Designing a nanobody against ExbD/TolR

The target is the TonB-dependent biopolymer transport protein ExbD/TolR from Alphaproteobacteria: MFLTVKADHSLALGEDDVTMGGLASALAVATKGNRDERIFLRADKTVEYGALMGVMDRLRAAGYLRIALVNLQGEAEGSAAPAPDAPP

The starting nanobody, numbered sequentially along its chain: QVQLVESGGGSVQAGGSLRLSCAASGVTSRISIMGWFRQAPGKQREFVAAITVRDGSTYYADSVKGRFTITRDNAKNTMYLQMDSLKPEDTAVYYCNAEWVSSTRPAYEYWGQGTQVTVSS

The two are predicted to dock like this:
């Protein structure tokens, strides 16, 4: 399941626009209640790292703990993550 | 524009029950998901339950599953949350929520004013 943070900070879940405040309910519907589904989080290049981390925190609070950062791998994953260059 | 009005909050002893209502008015044809969120003092607002308008599918947070039941009356544009086996941990302000989710139009969210639920041990 892809979640995209657009340049204007609006959100898309797959092809559907969703709101930040209703993200947990939209996720419940889209994943059919499966909180073990992997969420691929991606953002427009203009979105600040802190804003992306804020969205990740909302996902974790909603019970979606299997989050992969897309197009930011090695740079943005949790700041405390292993060195970003590990895999070619 | 959609307006949401919650009712049914109050105080109850642990193990008791309450039923919350959320009446929707205005342009309700632009609602795809209705739901309940709650916020306890000092905590972030958390998801409780959701129901889809189209087919009535329901979804629950793990902490309330089996104890809470969300339903919707299409004719009245009213959503209900039946809360059974209440625990002190359920104490919070409960917010009604309506979402417009679309692949072709901007998303919108609507919130009620909140209703207090207090569960005493």
């Amino acid at each position: 399941m892809f979640l995209t943070v657009k340049a204007d900070h609006s959100l898309a879940l797959g092809e559907d626009d969703v709101t930040m405040g209703g993200l947990a309910s939209a996720l419940a519907v889209a994943t059919k209640g499966n909180r073990d589904e992997r969420i691929f989080l991606r953002a427009d290049k203009t979105v600040e790292y802190g804003a992306l981390m804020g969205v990740m925190d909302r996902l974790r609070a909603a019970g979606y703990l299997r989050i992969a950062l897309v197009n930011l791998q090695g740079e943005a994953e949790g700041s405390a993550a292993p060195a970003p260059d590990a895999p070619p | 524009q959609v307006q949401l009005v919650e009712s049914g909050g109050g105080s109850v002893q642990a193990g008791g029950s309450l039923r919350l209502s959320c009446a929707a008015s205005g342009v309700t044809s632009r609602i795809s998901i209705m739901g309940w969120f709650r916020q306890a003092p000092g905590k972030q607002r958390e998801f409780v339950a959701a129901i889809t308008v189209r087919d009535g599918s329901t979804y629950y947070a793990d902490s309330v599953k089996g104890r809470f039941t969300i339903t919707r009356d299409n004719a009245k544009n009213t959503m209900y949350l039946q809360m059974d086996s209440l625990k002190p941990e359920d104490t919070a302000v409960y917010y009604c929520n309506a979402e417009w989710v679309s692949s072709t139009r901007p998303a919108y969210e609507y919130w009620g004013q909140g209703t207090q639920v207090t569960v005493s041990s």

Every structure and binding outcome here comes from computation; none has been measured in an assay.

1. We begin with I33->T/E99->L, and the modelled interaction gets much weaker. In the parent sequence, I33 of CDR1 rests on the target's helical S25 and V29, while E99 of CDR3 hydrogen-bonds to target T19 and the G22 backbone. Threonine offers less nonpolar surface and leucine cannot make those bonds, so either swap could be responsible.

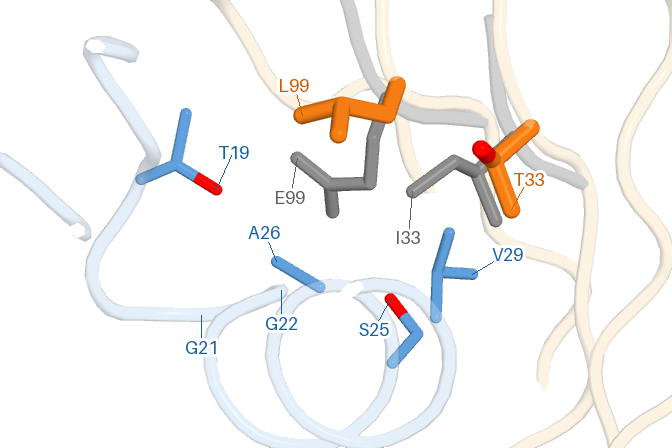
I33->T/E99->L laid onto the parent's pose near target T19, G22, S25 and V29, with old side chains gray, new ones orange and target residues blue. Only one of the repeated predictions is pictured each time, with dashes for its possible hydrogen bonds; the discussion ignores those that don't recur across predictions.

2. N97->L, in CDR3, is favored by the calculation. Asparagine only grazes target S25, and leucine grazes both G22 and S25. The gain may be indirect: binder E99 moves its hydrogen bond from target T19 to S25, binder E109 bonds to T19, and binder S103 meets target E15, although I33 loses touch with S25. This mutant becomes the parent sequence.

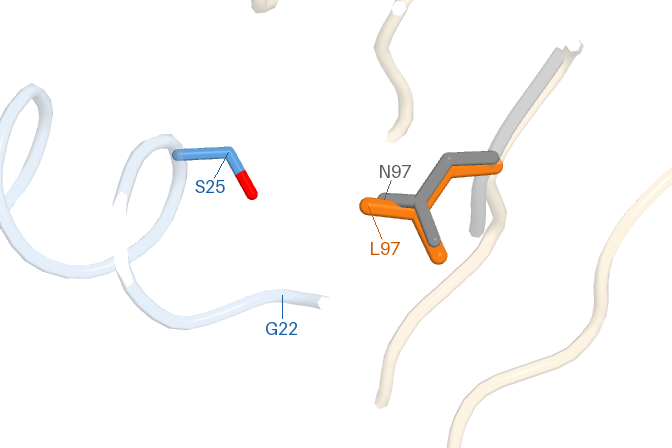
N97->L beside target G22 and S25.

3. With S102->D/R105->W in CDR3, predicted binding falls sharply. Binder S102 makes a backbone-to-backbone hydrogen bond with target D17, which R105 just brushes. Adding a negative charge and removing a positive one plausibly clashes with the target's acidic E15, D16 and D17, though we cannot separate the swaps.

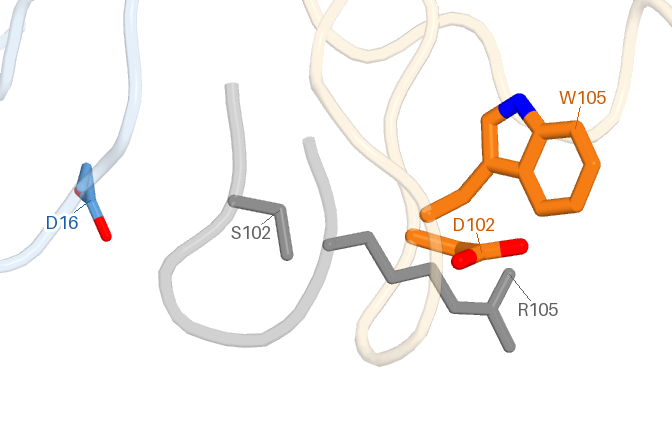
S102->D/R105->W laid onto the parent's pose near target D16.

4. The calculation strongly disfavors W100->E, also in CDR3. The tryptophan has only a glancing contact with target D17, and the mutant finds no reliable placement. So small a contact does not explain so large a change.

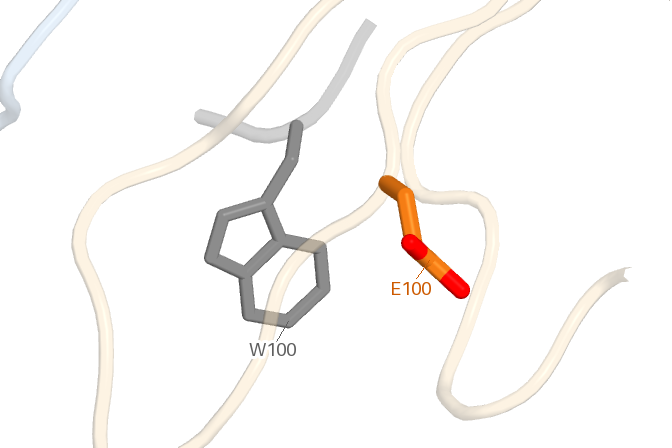
W100->E laid onto the parent's pose, with no target residue close enough to draw.

5. T28->I/V101->I leaves the modelled interaction about the same. Binder position 28, in CDR1, makes no lasting target contact either way. In CDR3, I101 keeps valine's packing against target D16 and V18 and also reaches A26. There seems to be room for the extra carbon but no clear reward, and we keep the parent sequence.

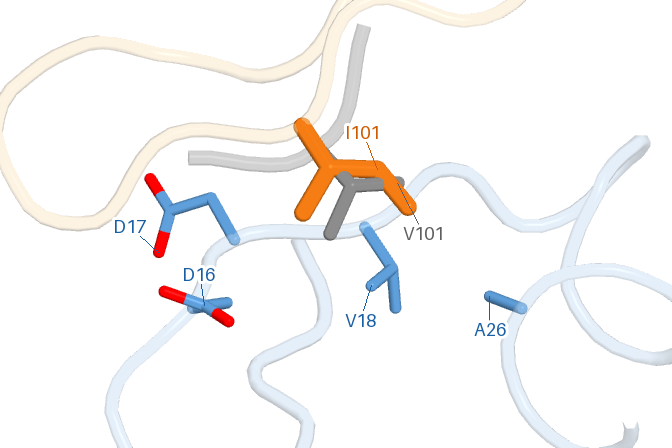
V101->I among target D16, D17, V18 and A26.

6. For I33->V/V101->I, the modelled interaction is far weaker. Since I101 was tolerated in the previous mutant, suspicion falls on binder position 33. Isoleucine there leans on target V29, and valine may be too short to fill the same space.

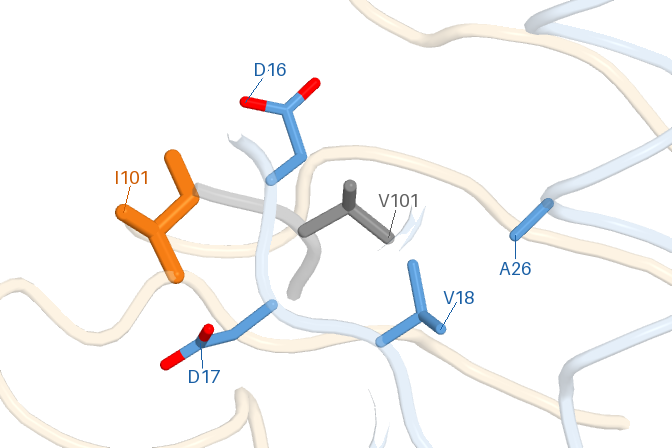
V101->I laid onto the parent's pose near target D16, V18 and A26.

7. V101->L/S103->T is heavily disfavored by the calculation. Binder V101 sits against target D16 and V18, while S103 touches E15 and hydrogen-bonds to D16 through its backbone. Leucine moves a branch away from the backbone and threonine adds one next to it; either might disturb how CDR3 fits this target loop.

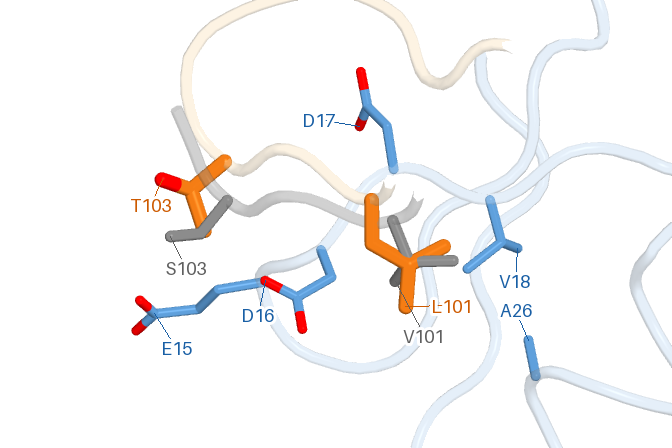
V101->L/S103->T beside target E15, D16, D17 and V18.

8. Next is Y59->A in CDR2, and the predicted interaction weakens greatly. The tyrosine lies across target A28, V29, K32 and G33, where the helix gives way to a loop. Alanine's lone methyl group probably leaves that broad patch uncovered.

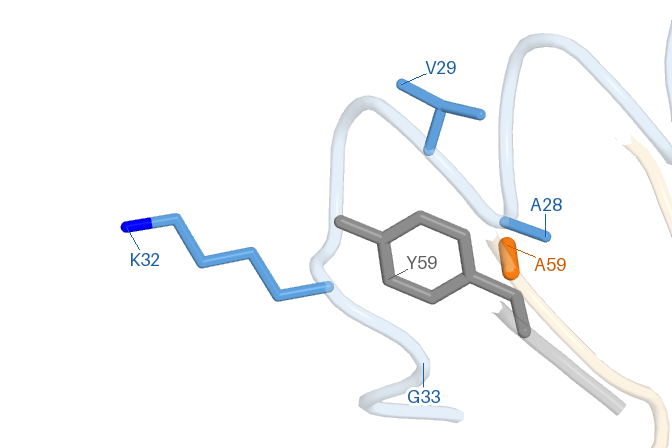
Y59->A facing target A28, V29, K32 and G33.

9. I33->L/A50->N also makes the modelled interaction much weaker. Binder I33 contacts target V29, and A50 in CDR2 lightly touches S25. Leucine changes the shape of the first contact, while asparagine brings a larger polar group to the second. Either could spoil a close fit against the helix.

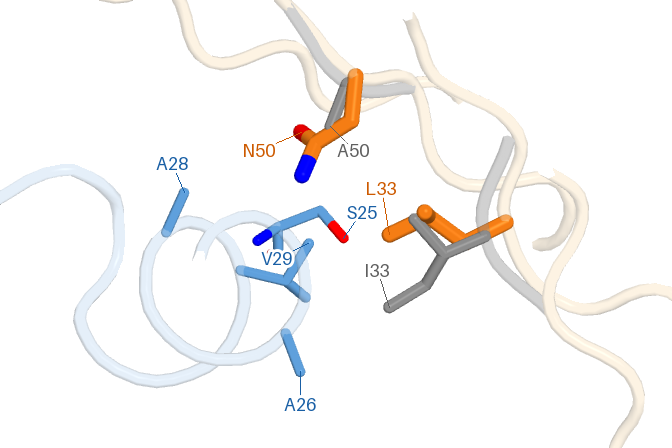
I33->L/A50->N laid onto the parent's pose along target S25, A26, A28 and V29.

10. Swapping E109->T in CDR3 brings a large drop in predicted binding. The glutamate lies against target T19 and G21 and hydrogen-bonds to T19 and the G22 backbone. Threonine can hydrogen-bond too, but is probably too short to reach these partners.

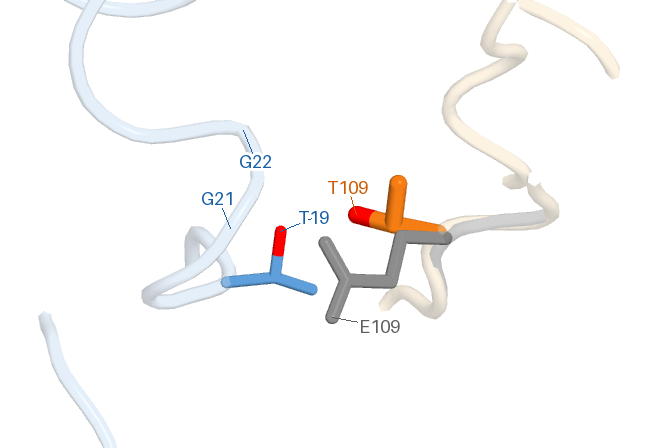
E109->T laid onto the parent's pose near target T19, G21 and G22.

11. Y59->L/W100->N comes out strongly disfavored in the calculation. Leucine is nonpolar but lacks the flat ring that binder Y59 lays over the end of the target helix. W100 scarcely meets target D17, yet replacing it alone has already been costly, so both swaps are suspects.

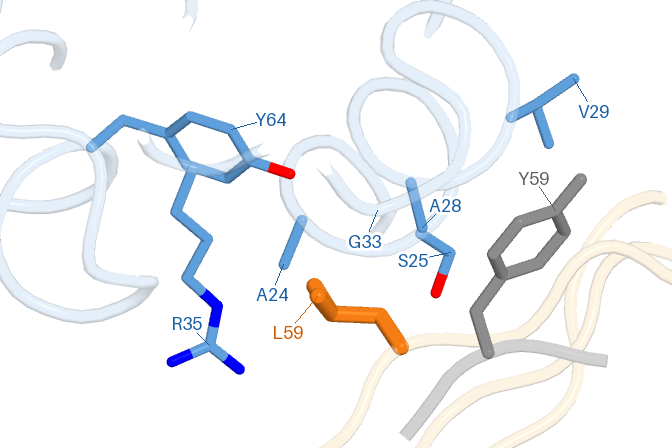
Y59->L near target A28, V29, G33 and R35.

12. With Y59->W, the modelled interaction again becomes far weaker. Aromatic character alone is evidently not enough for the patch at target A28, V29, K32 and G33. Together with the alanine result, this suggests that tyrosine's particular size and shape, or perhaps its hydroxyl, matter.

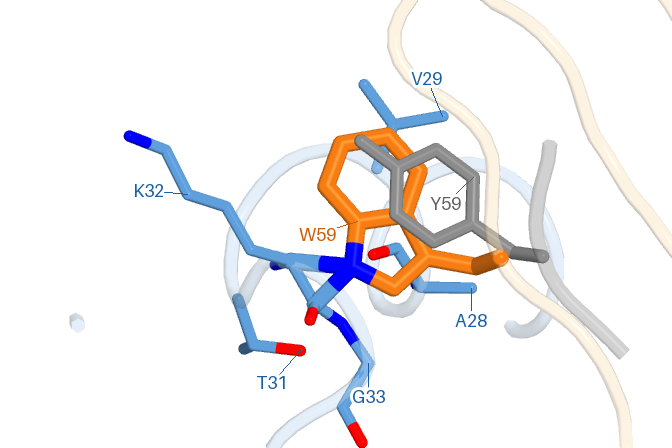
Y59->W beside target A28, V29, T31, K32 and G33.

13. L97->I weakens predicted binding severely. Binder L97 only skims target G22 and S25, which hardly accounts for the loss. Asparagine and leucine, both workable here, branch one carbon further out than isoleucine, so crowding near the backbone is a possible reason.

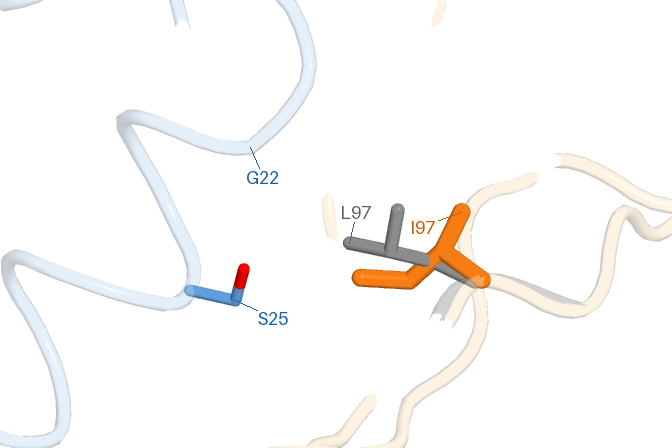
L97->I laid onto the parent's pose near target G22 and S25.

14. Now W100->E/Y108->A, both in CDR3: the modelled interaction gets stronger. Before and after, these positions merely brush target D17 and T19 respectively, and binder E109 actually loses its bond to T19 and its contact with G21. The contacts do not explain the gain. However, W100->E alone was strongly disfavored on this same parent, so A108 changes how E100 is tolerated, perhaps by letting the loop settle differently. We carry both swaps forward.

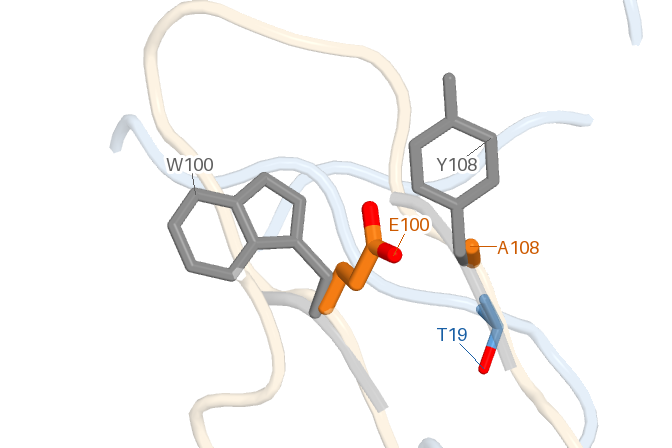
W100->E/Y108->A with target T19.

15. The calculation strongly disfavors A50->P/A108->L. In the parent sequence these alanines sit at the fringe of target S25 and T19 respectively. Proline could distort the binder's strand, and leucine returns bulk to a position just trimmed, but we cannot tell which matters.

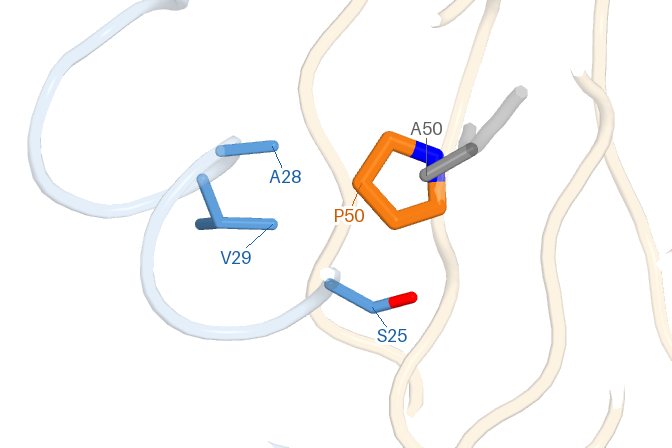
A50->P facing target S25, A28 and V29.

16. Under E99->Q/E109->H, the predicted interaction is much weaker. Binder E99 rests on target G22 and hydrogen-bonds to S25, while E109 lies against T19. Both replacements are polar, but both give up a negative charge. At least one carboxylate may be needed at the start of the target helix, where backbone amides tend to welcome one.

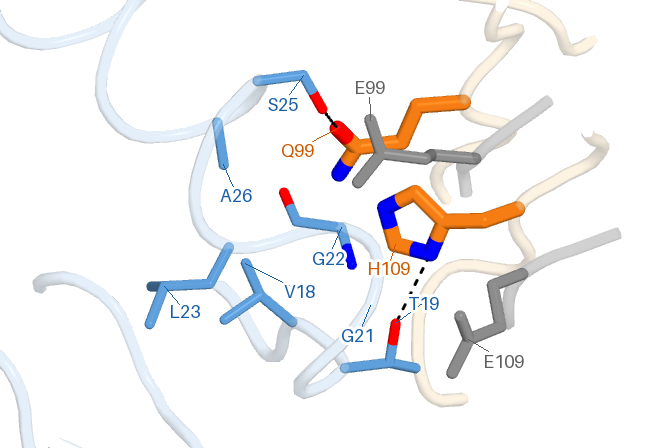
E99->Q/E109->H around target T19, G21, G22 and S25.

17. Y59->S/S103->T costs a great deal of predicted binding. Serine keeps a hydroxyl but loses the ring covering target A28, V29, K32 and G33, which could be explanation enough. Threonine might also disturb binder S103's backbone bond to target D16, though that swap is never tested alone.

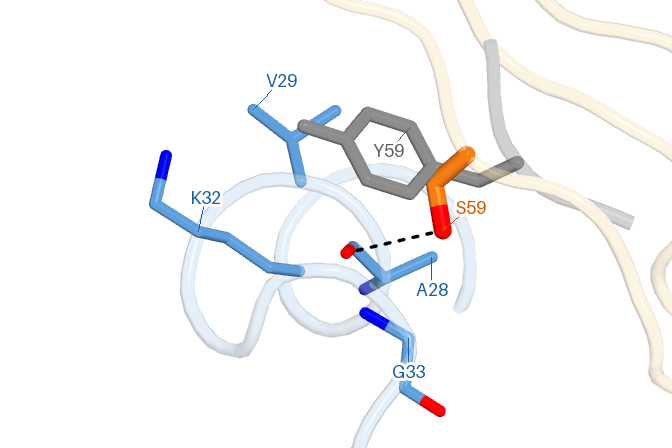
Y59->S facing target A28, V29, K32 and G33.

18. T52->K/L97->N makes the modelled interaction stronger. In CDR2, K52 packs against target V29 as threonine did, presumably using its hydrocarbon stem. The restored N97 just grazes S25. Binder I33 regains target S25, E99 returns its hydrogen bond from S25 to T19, and F37 loses contact with A24. Leucine was favored at position 97 earlier, so either lysine helps or the changed CDR3 alters that preference. This mutant becomes the parent sequence.

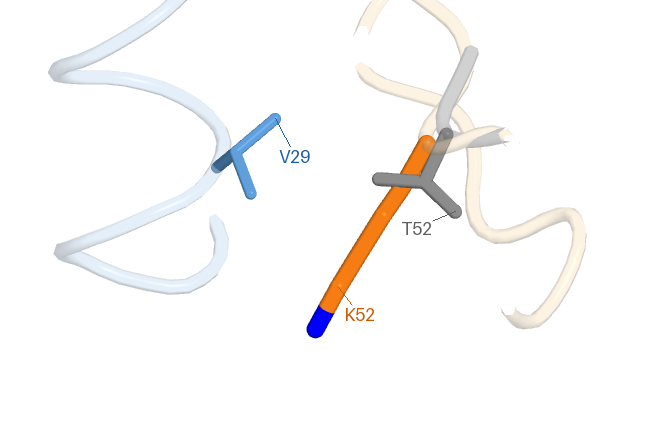
T52->K against target V29.

That design is the best overall. It differs from the start by T52->K/W100->E/Y108->A, and the calculation favors it by a wide margin, with a confidently placed interface.

Its sequence is: QVQLVESGGGSVQAGGSLRLSCAASGVTSRISIMGWFRQAPGKQREFVAAIKVRDGSTYYADSVKGRFTITRDNAKNTMYLQMDSLKPEDTAVYYCNAEEVSSTRPAAEYWGQGTQVTVSS

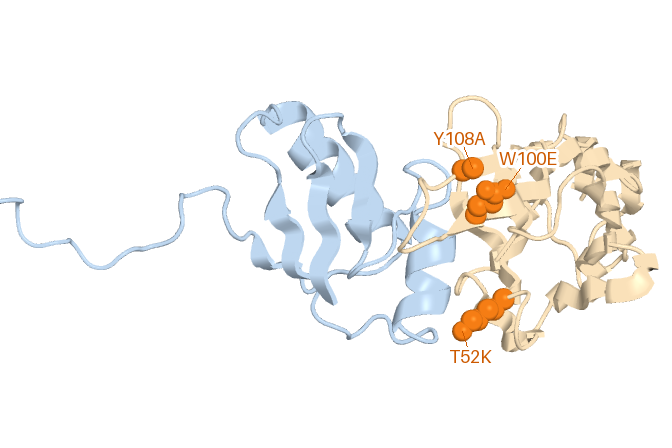
The final complex, with the target pale blue, the binder pale orange and side chains that differ from the start as orange spheres.

So what does this target want? Along its helix from A24 to V29, the predictions favor closely fitted nonpolar surfaces: binder I33, a small A50 and, above all, Y59, where every replacement tried was disfavored. K52 suits the contact with V29. The binder's framework adds F37 and F47 on the helix, W111 on target G21, and a Y60 backbone bond and D62 salt bridge to target R35, though none of these was varied.

Around the target's T19 and G22, the predictions favor keeping binder E99 and E109. Along its loop from D16 to V18, they favor valine or isoleucine at binder position 101, A107 packing nearby, and serines at 102 and 103, whose backbones make the hydrogen bonds.

They argue against shortening E109, placing isoleucine at 97 and, more tentatively, reshaping I33 or adding negative charge at 102. Lightly contacting positions also need to be judged together: E100 is favored alongside A108 and strongly disfavored alongside Y108.